Shaping a nanobody against KstR2

The starting design is a 117-residue nanobody modelled against a helical surface of KstR2, an HTH-type transcriptional repressor from Arhodomonas. All structures and outcomes here are computed, so experiments might show something different.

Target: MVMQDAPGAGDGADTPRERILQAAARLFAEHGFHATGMKELERETGLGRSSLYYQFSSKEEILFEILTRYLRALIAYGNGLLAEPMTAEERLRALSRRVMETIAHHRPELTVCFREQHAIGAERHEAVQALHRDYEAVWAAVLQRGVDDGSFRRGGPFTVKALLGLHHYSYLWLRPDGSRTPREIADEFVDLVLDGLASGD

Starting nanobody: QVQLQESGGGLVQAGGSLRLSCAASGSTSSINSMGWYRQAPGKQRELVAVIVAGFAFYADSVKGRFTISRDNAKNTVYLQMDSLRPEDTAVYYCNALETGGFPQQYWGQGTQVTVSS

Co-folded model of the target and the binder:
């Protein structure tokens, strides 16, 4: 249950726009971006041609929204954590947990990100990359707060890369029938990185 | 453009040990992460261990028995498998990911590990 991560998504769960995005993410993930046409989206959503084209003028526009919506949600969440009076560790764990929940509950979107991001056109590609940089900057800022207040020994680009890699790599192996919840995995990743900063530099 | 070659598989008695190796060649400078997965007959491929920026993470079923390590100079990842059990029998696959948010992944062809009781 629970698509409450993306801006506007919770408000419009049954909207034509949301139905299109969910159907497209599944179809692109299953069949590939190029193999999925606008007619297939019409059939899958039950929407007429005019309703579909009112929401999105092309499947590239749909792909762009899939590639960017979850990043915008994570950036907004992380900036919210930075604005709250929290300990550095609380911020890090909260961000980690939200990222793992996103990976666990938005697998079609992540599959599209992993397999189809190269299908976006050049002008849109730069916008996607800018959001990835903004997302990485959120992790960097959360870590830097802990470095500045003495909670973490290190928060440089290596640590950011480790956290991003651990969390996003989990897309490849995270299973619904696994013994650990997304929250438990997130906490293990944070424990691993915080302990490793003390032990292995 | 990255090629992965596994070695070190074979037949071993329960309680025994094996060491798997996976050598990466080609354009390896962008490889951030390497790991081991396994697939038993009739089952889905599952994580065994992964090493990301020097941090090792293990499946629960192998914690304390298996150790992943990486020699960056040789672009080689190792899996030391101790206290082997018949349920560890599977084809073991090496995986590598490039740097970046949603990078290209690479897979080896696999090496068979068979643990007899």
């Amino acid at each position: 249950m629970v698509m409450q991560d993306a801006p506007g998504a919770g408000d419009g769960a049954d909207t034509p726009r949301e139905r299109i995005l969910q159907a497209a993410a599944r179809l692109f993930a299953e069949h590939g971006f190029h193999a999925t046409g606008m007619k297939e989206l019409e059939r899958e959503t039950g929407l007429g041609r005019s309703s579909l084209y009112y929401q999105f003028s092309s499947k590239e526009e749909i792909l762009f929204e899939i590639l960017t919506r979850y990043l915008r949600a994570l950036i907004a969440y992380g900036n919210g954590l930075l604005a709250e009076p929290m300990t550095a560790e609380e911020r890090l764990r909260a961000l980690s947990r939200r990222v793992m929940e996103t990976i666990a509950h938005h697998r079609p979107e992540l599959t599209v990100c992993f397999r189809e991001q190269h299908a976006i056109g050049a002008e849109r590609h730069e916008a996607v990359q800018a959001l990835h940089r903004d997302y990485e900057a959120v992790w960097a800022a959360v870590l830097q707060r802990g470095v500045d207040d003495g909670s973490f020994r290190r928060g440089g680009p290596f640590t950011v890369k480790a956290l991003l890699g651990l969390h996003h790599y989990s897309y490849l192996w995270l299973r619904p029938d696994g013994s650990r919840t997304p929250r438990e995995i997130a906490d293990e990743f944070v424990d691993l990185v915080l302990d490793g900063l003390a032990s292995g530099d | 453009q990255v090629q992965l070659q596994e070695s070190g598989g074979g037949l071993v008695q329960a309680g025994g040990s094996l060491r798997l190796s996976c050598a990466a060649s080609g354009s390896t400078s962008s490889i951030n992460s390497m790991g081991w997965y396994r697939q038993a007959p009739g089952k889905q491929r599952e994580l065994v261990a992964v090493i990301v920026a020097g941090f090792a993470f293990y499946a629960d079923s192998v914690k304390g028995r298996f150790t992943i390590s990486r020699d960056n100079a040789k672009n080689t990842v190792y899996l030391q498998m101790d206290s082997l059990r018949p349920e560890d029998t599977a084809v073991y696959y090496c995986n590598a990911l490039e740097t970046g948010g949603f990078p290209q992944q690479y897979w080896g062809q696999g090496t068979q590990v068979t643990v007899s009781s």

Numbering is sequential along each chain, not by an antibody scheme. The binder's CDR2 lies across target residues including Phe158, Ala162, Leu166 and Leu192. Its Ser33, Val50, Asn95 and Leu97 gather around target Tyr169, its framework meets Trp173 and Arg180, and Phe102 in CDR3 rests on target Gln117. Each mutant is compared with the working design, the best so far.

Q: What's the likely effect of V50I with G101D?

A: Likely a large gain in binding, and this mutant becomes the working design. In CDR2, Ile50 touches target Tyr169 as valine did. In CDR3, Gly101 had no steady partner, whereas Asp101 lies against target Gln129 and forms a salt bridge with Arg133, despite the like charge of nearby Glu136. The bridge is a plausible cause, but neither edit is tested alone.

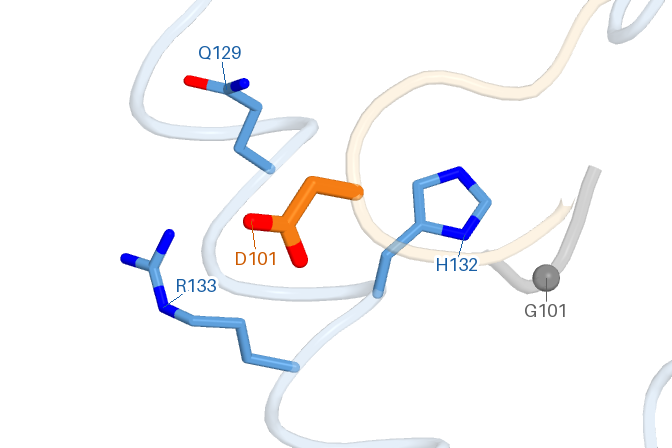
G101D by target Gln129, His132 and Arg133, with the old binder laid onto the new pose; close-ups show old side chains gray, new ones orange and target residues blue. These views use one predicted model apiece and draw its polar contacts as dashes; the text follows the consensus of the predictions, so the two can differ.

Q: Is F102G worth making?

A: Probably not; binding is predicted to fall. Phe102 covers target Gln117, His118 and His125, while glycine only grazes Gln117. The binder's Gly100 also loses its backbone hydrogen bond to target His132, suggesting that the ring helps seat this loop.

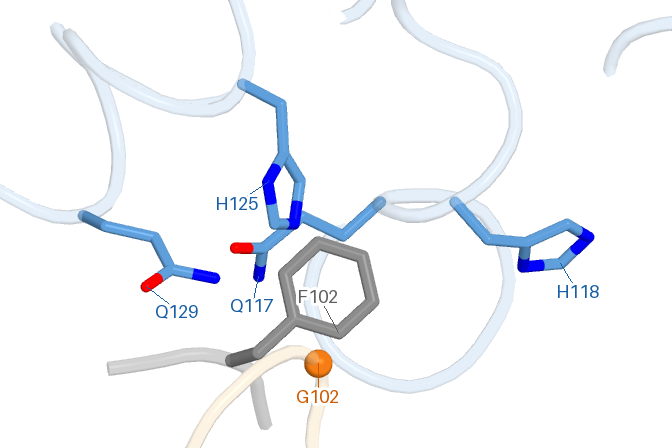
F102G with target Gln117, His118, His125 and Gln129.

Q: Do A53G and G100S make this a better binder?

A: No, a worse one by prediction. Ala53 in CDR2 sits against target Phe158 and Ala162, which glycine hardly reaches. Ser100 lacks glycine's backbone bond to target His132, and the binder's Asp101 loses its salt bridge. Either edit could be responsible.

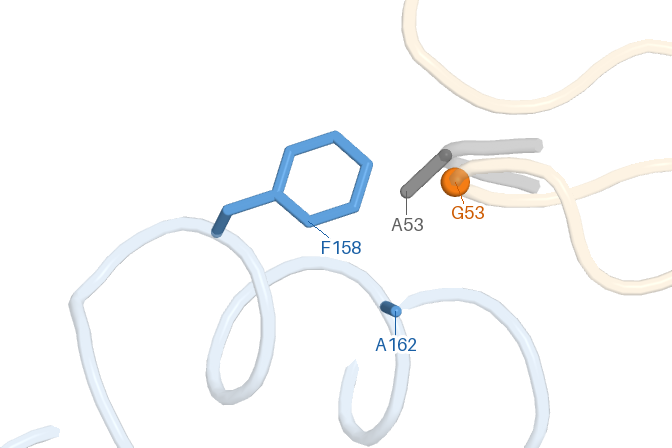
A53G with target Phe158 and Ala162.

Q: Is Q105F expected to enhance or reduce affinity?

A: It is expected to enhance it, and the edit is kept. Gln105 in CDR3 hydrogen-bonds to target Tyr171. Phenylalanine gives up that bond but nestles among Phe114, Tyr169, Tyr171 and Leu172. Burying a ring in this aromatic, greasy patch probably outweighs the polar contact.

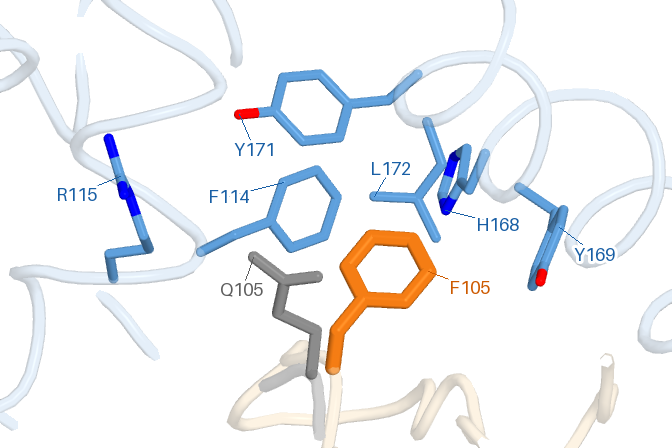
Q105F with target Phe114, Arg115, His168, Tyr169, Tyr171 and Leu172.

Q: What's the likely effect of N32L with F102N?

A: Likely a large loss in binding. Asn32 in CDR1 hydrogen-bonds to the backbone of target Lys161, which a leucine side chain cannot do, and Asn102 keeps none of the ring's contacts. The nanobody shifts to another pose, with Leu32 against target Arg133. The two effects cannot be separated.

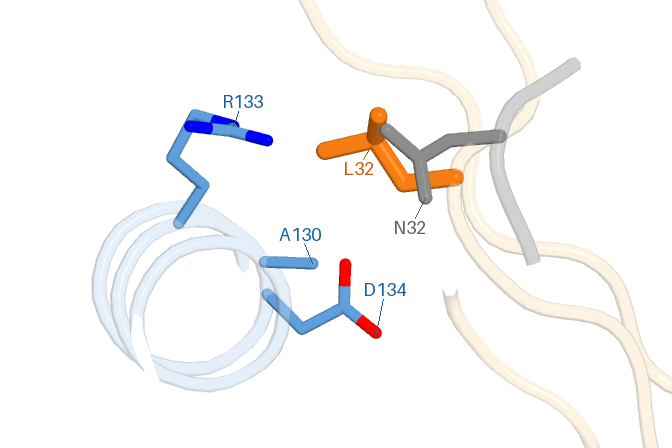
N32L with target Ala130, Arg133 and Asp134, the old binder laid onto the new pose.

Q: Is G100K worth making?

A: Probably not; binding is predicted to fall sharply. In the working design, the backbone of Gly100 now bonds to target Glu136. Lysine might seem a natural partner for that acid, yet it finds no steady contact. The loop may need glycine's compactness or backbone freedom here.

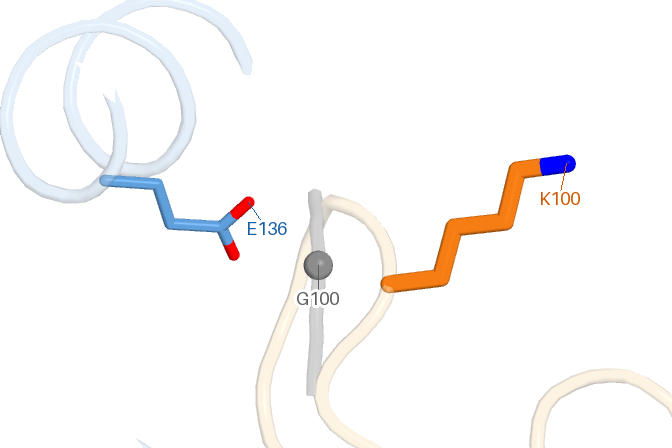
G100K with target Glu136.

Q: Does F102S make this a better binder?

A: No, the prediction is a worse one. Serine holds none of the ring's contacts with target Gln117, His118 and His125, and the pose changes. A small hydroxyl seems unable to replace that broad surface in this design.

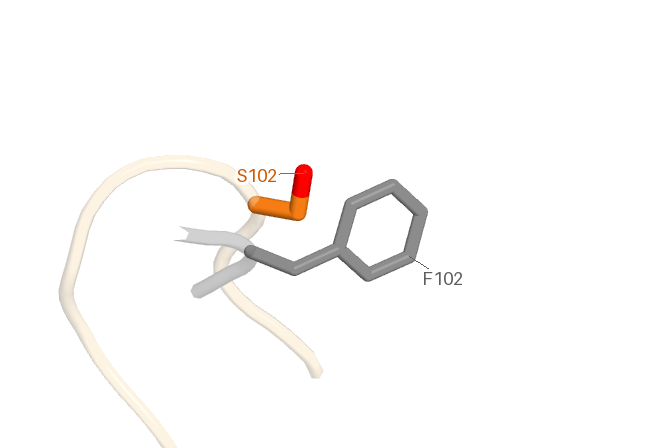
F102S, the old binder laid onto the new pose, with no target residue close enough to draw.

Q: Is F102Q expected to enhance or reduce affinity?

A: It is expected to reduce it. Glutamine is longer than serine, but it also finds no lasting partner, and the pose again changes. Reach alone apparently does not substitute for a flat ring.

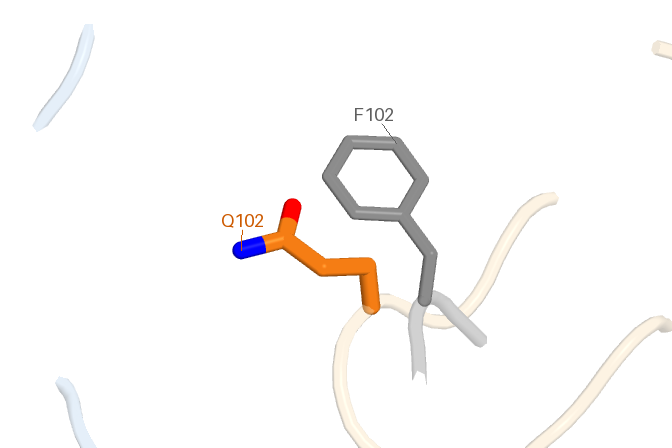
F102Q, the old binder laid onto the new pose, with no target residue near enough to show.

Q: What's the likely effect of A53V with P103F?

A: Likely a gain in binding, and both edits are carried forward. Ala53 touches only target Ala162 at this stage, while valine adds Phe158 and Lys161. In CDR3, Pro103 meets only target His132, while phenylalanine adds Phe114, Tyr135 and His168, plus a backbone hydrogen bond to Gln117. Both seem to fill spare room, so neither gets sole credit.

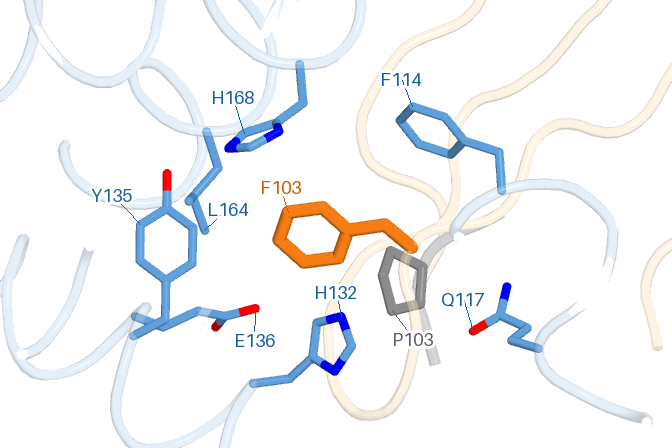
P103F with target Phe114, Gln117, His132, Tyr135, Glu136, Leu164 and His168.

Q: Is N95H worth making?

A: Probably not; weaker binding is predicted. Like asparagine, histidine at this CDR3 position hydrogen-bonds to target Tyr169, and it also reaches Leu172. However, the binder's framework Tyr37 loses its hydrogen bond and packing with Tyr169. The bulkier side chain may disturb that arrangement.

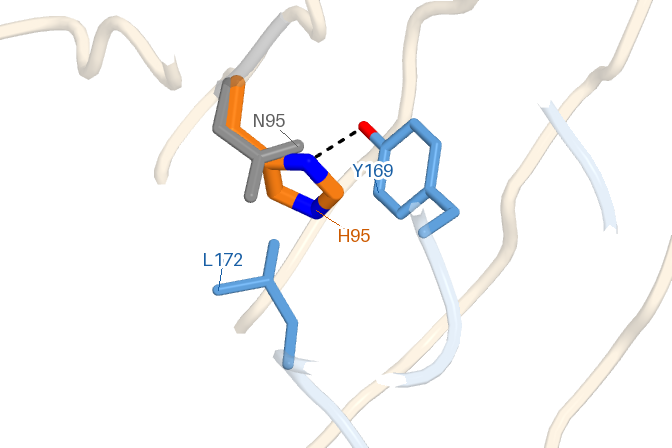
N95H with target Tyr169 and Leu172.

Q: Do F103Y and F105Y make this a better binder?

A: No, it is modelled as worse. Tyr103 gains a hydrogen bond to target Glu136 but leaves Tyr135. Tyr105 keeps its packing and bonds to the backbone of target His168. Meanwhile, the binder's Tyr37 loses its bond to Tyr169, and its Phe57 moves from target Leu166 and Leu192 to Trp173. The new bonds may not repay burying the hydroxyls, though neither edit is isolated.

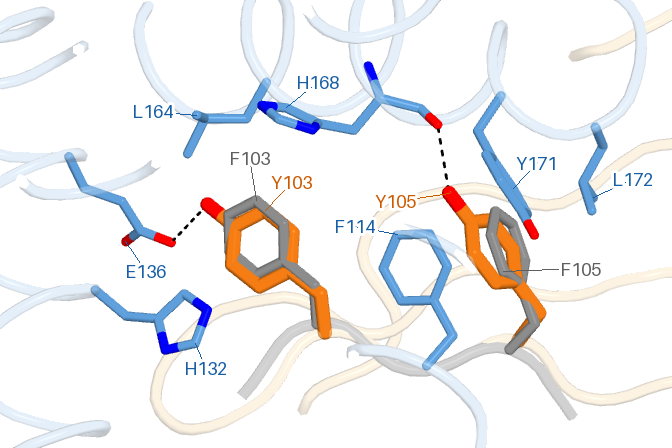
F103Y and F105Y with target Phe114, His132, Glu136, Leu164, His168, Tyr171 and Leu172.

Q: Is G35R with V53F expected to enhance or reduce affinity?

A: It is expected to reduce it greatly. Gly35 in CDR1 just brushes target Tyr169, and Val53 fits against Phe158, Lys161 and Ala162. The mutant sits differently, with Arg35 bridging to target Asp134 and Phe53 on Glu126, Ala127 and Ala130. One or both side chains are probably too big for the original site.

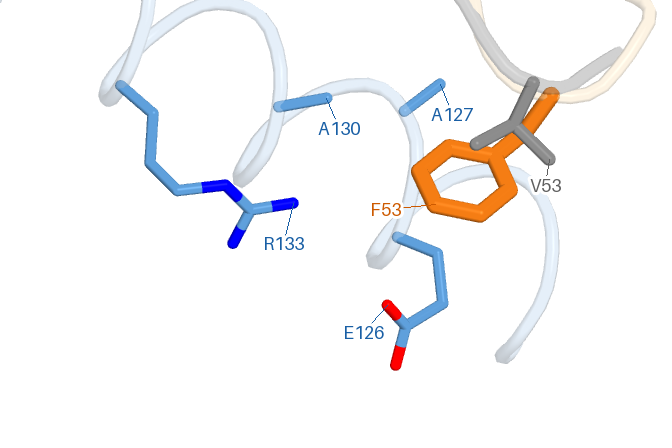
V53F with target Glu126, Ala127, Ala130 and Arg133, the old binder laid onto the new pose.

Q: What's the likely effect of N32Y with F55V?

A: Likely a loss in binding. Tyr32 leans on target Phe158 and Lys161, but the hydrogen bonds from binder positions 31 and 32 to Lys161 disappear. In CDR2, Phe55 spans target Leu192 and Val193, while valine reaches only Leu192. Either loss could matter.

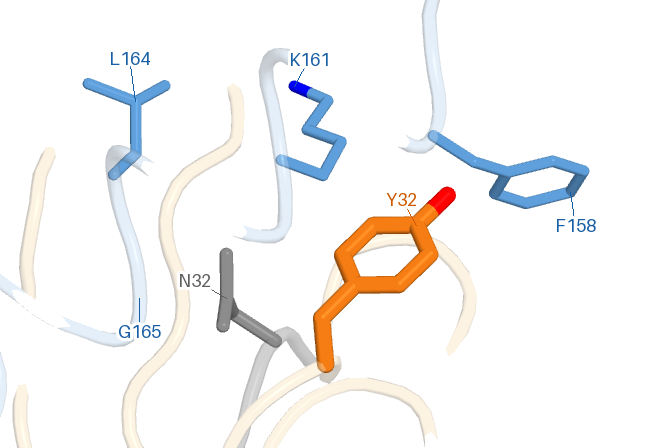
N32Y with target Phe158, Lys161, Leu164 and Gly165.

Q: Is F102S with F103Y worth making?

A: Not for binding; no real change is expected. Phe102 now covers target Gln117, His125, Val128 and Gln129, whereas serine only skims Gln117 and His132. Tyr103 keeps its packing and trades the backbone bond to target Gln117 for a hydrogen bond to Glu136. The contacts do not clearly explain why serine is tolerated this time, although a ring at 103 may now steady the loop.

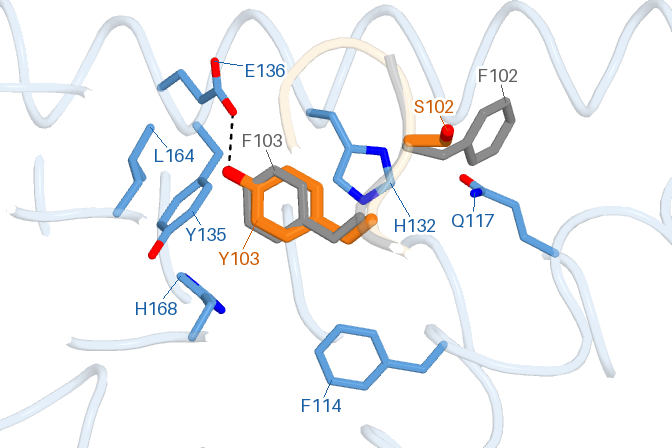
F103Y and F102S with target Phe114, Gln117, His132, Tyr135, Glu136, Leu164 and His168.

Q: Does F102Y make this a better binder?

A: No, it is predicted to be about the same, so Phe102 stays. Tyrosine still rests on target Gln117, Val128 and Gln129, and hydrogen-bonds to His125 instead of packing against it. The exchange appears roughly even.

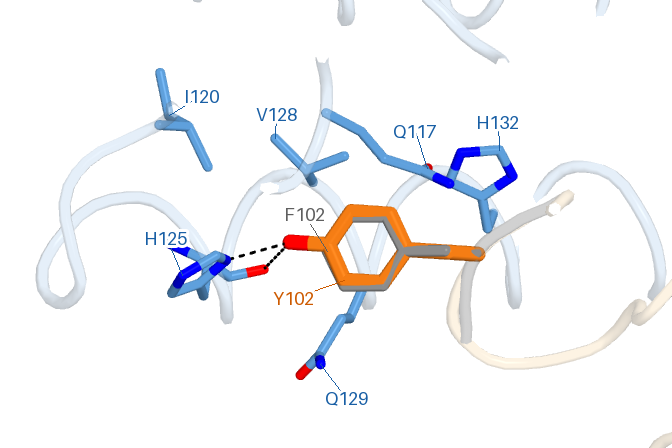
F102Y with target Gln117, Ile120, His125, Val128, Gln129 and His132.

The best design carries V50I, A53V, G101D, P103F and Q105F. It is predicted to bind far better than the start, and its interface is modelled with confidence.

Final nanobody: QVQLQESGGGLVQAGGSLRLSCAASGSTSSINSMGWYRQAPGKQRELVAIIVVGFAFYADSVKGRFTISRDNAKNTVYLQMDSLRPEDTAVYYCNALETGDFFQFYWGQGTQVTVSS

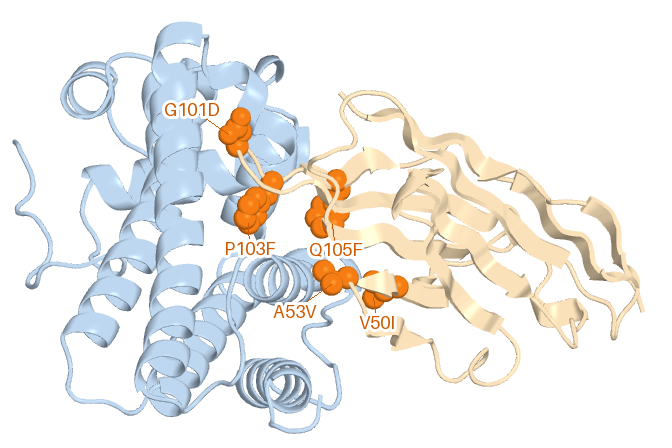
The final complex, target pale blue and binder pale orange, with side chains that differ from the start as orange spheres.

The predictions favor a binder with an aromatic CDR3. Phe105 fills the target patch around Phe114, Tyr171 and Leu172, and is the only gain traced to a single edit. Phe103 lies by target His132 and Tyr135, while phenylalanine or tyrosine at 102 meets Gln117 and His125. Flexible Gly100 and acidic Asp101, facing target Arg133, complete the loop.

Elsewhere, the favored binder surrounds target Tyr169 with Tyr37, Ile50 and a compact Asn95, and keeps Asn32 bonded to the backbone of target Lys161. Its CDR2 is hydrophobic, with a modest valine at 53 and Phe55 over target Leu192 and Val193, though evidence for these choices comes mostly from paired edits. The predictions argue against lysine at 100, histidine at 95, bulk at both 35 and 53, tyrosine at both 103 and 105, and removing the ring at 102 when there is none at 103.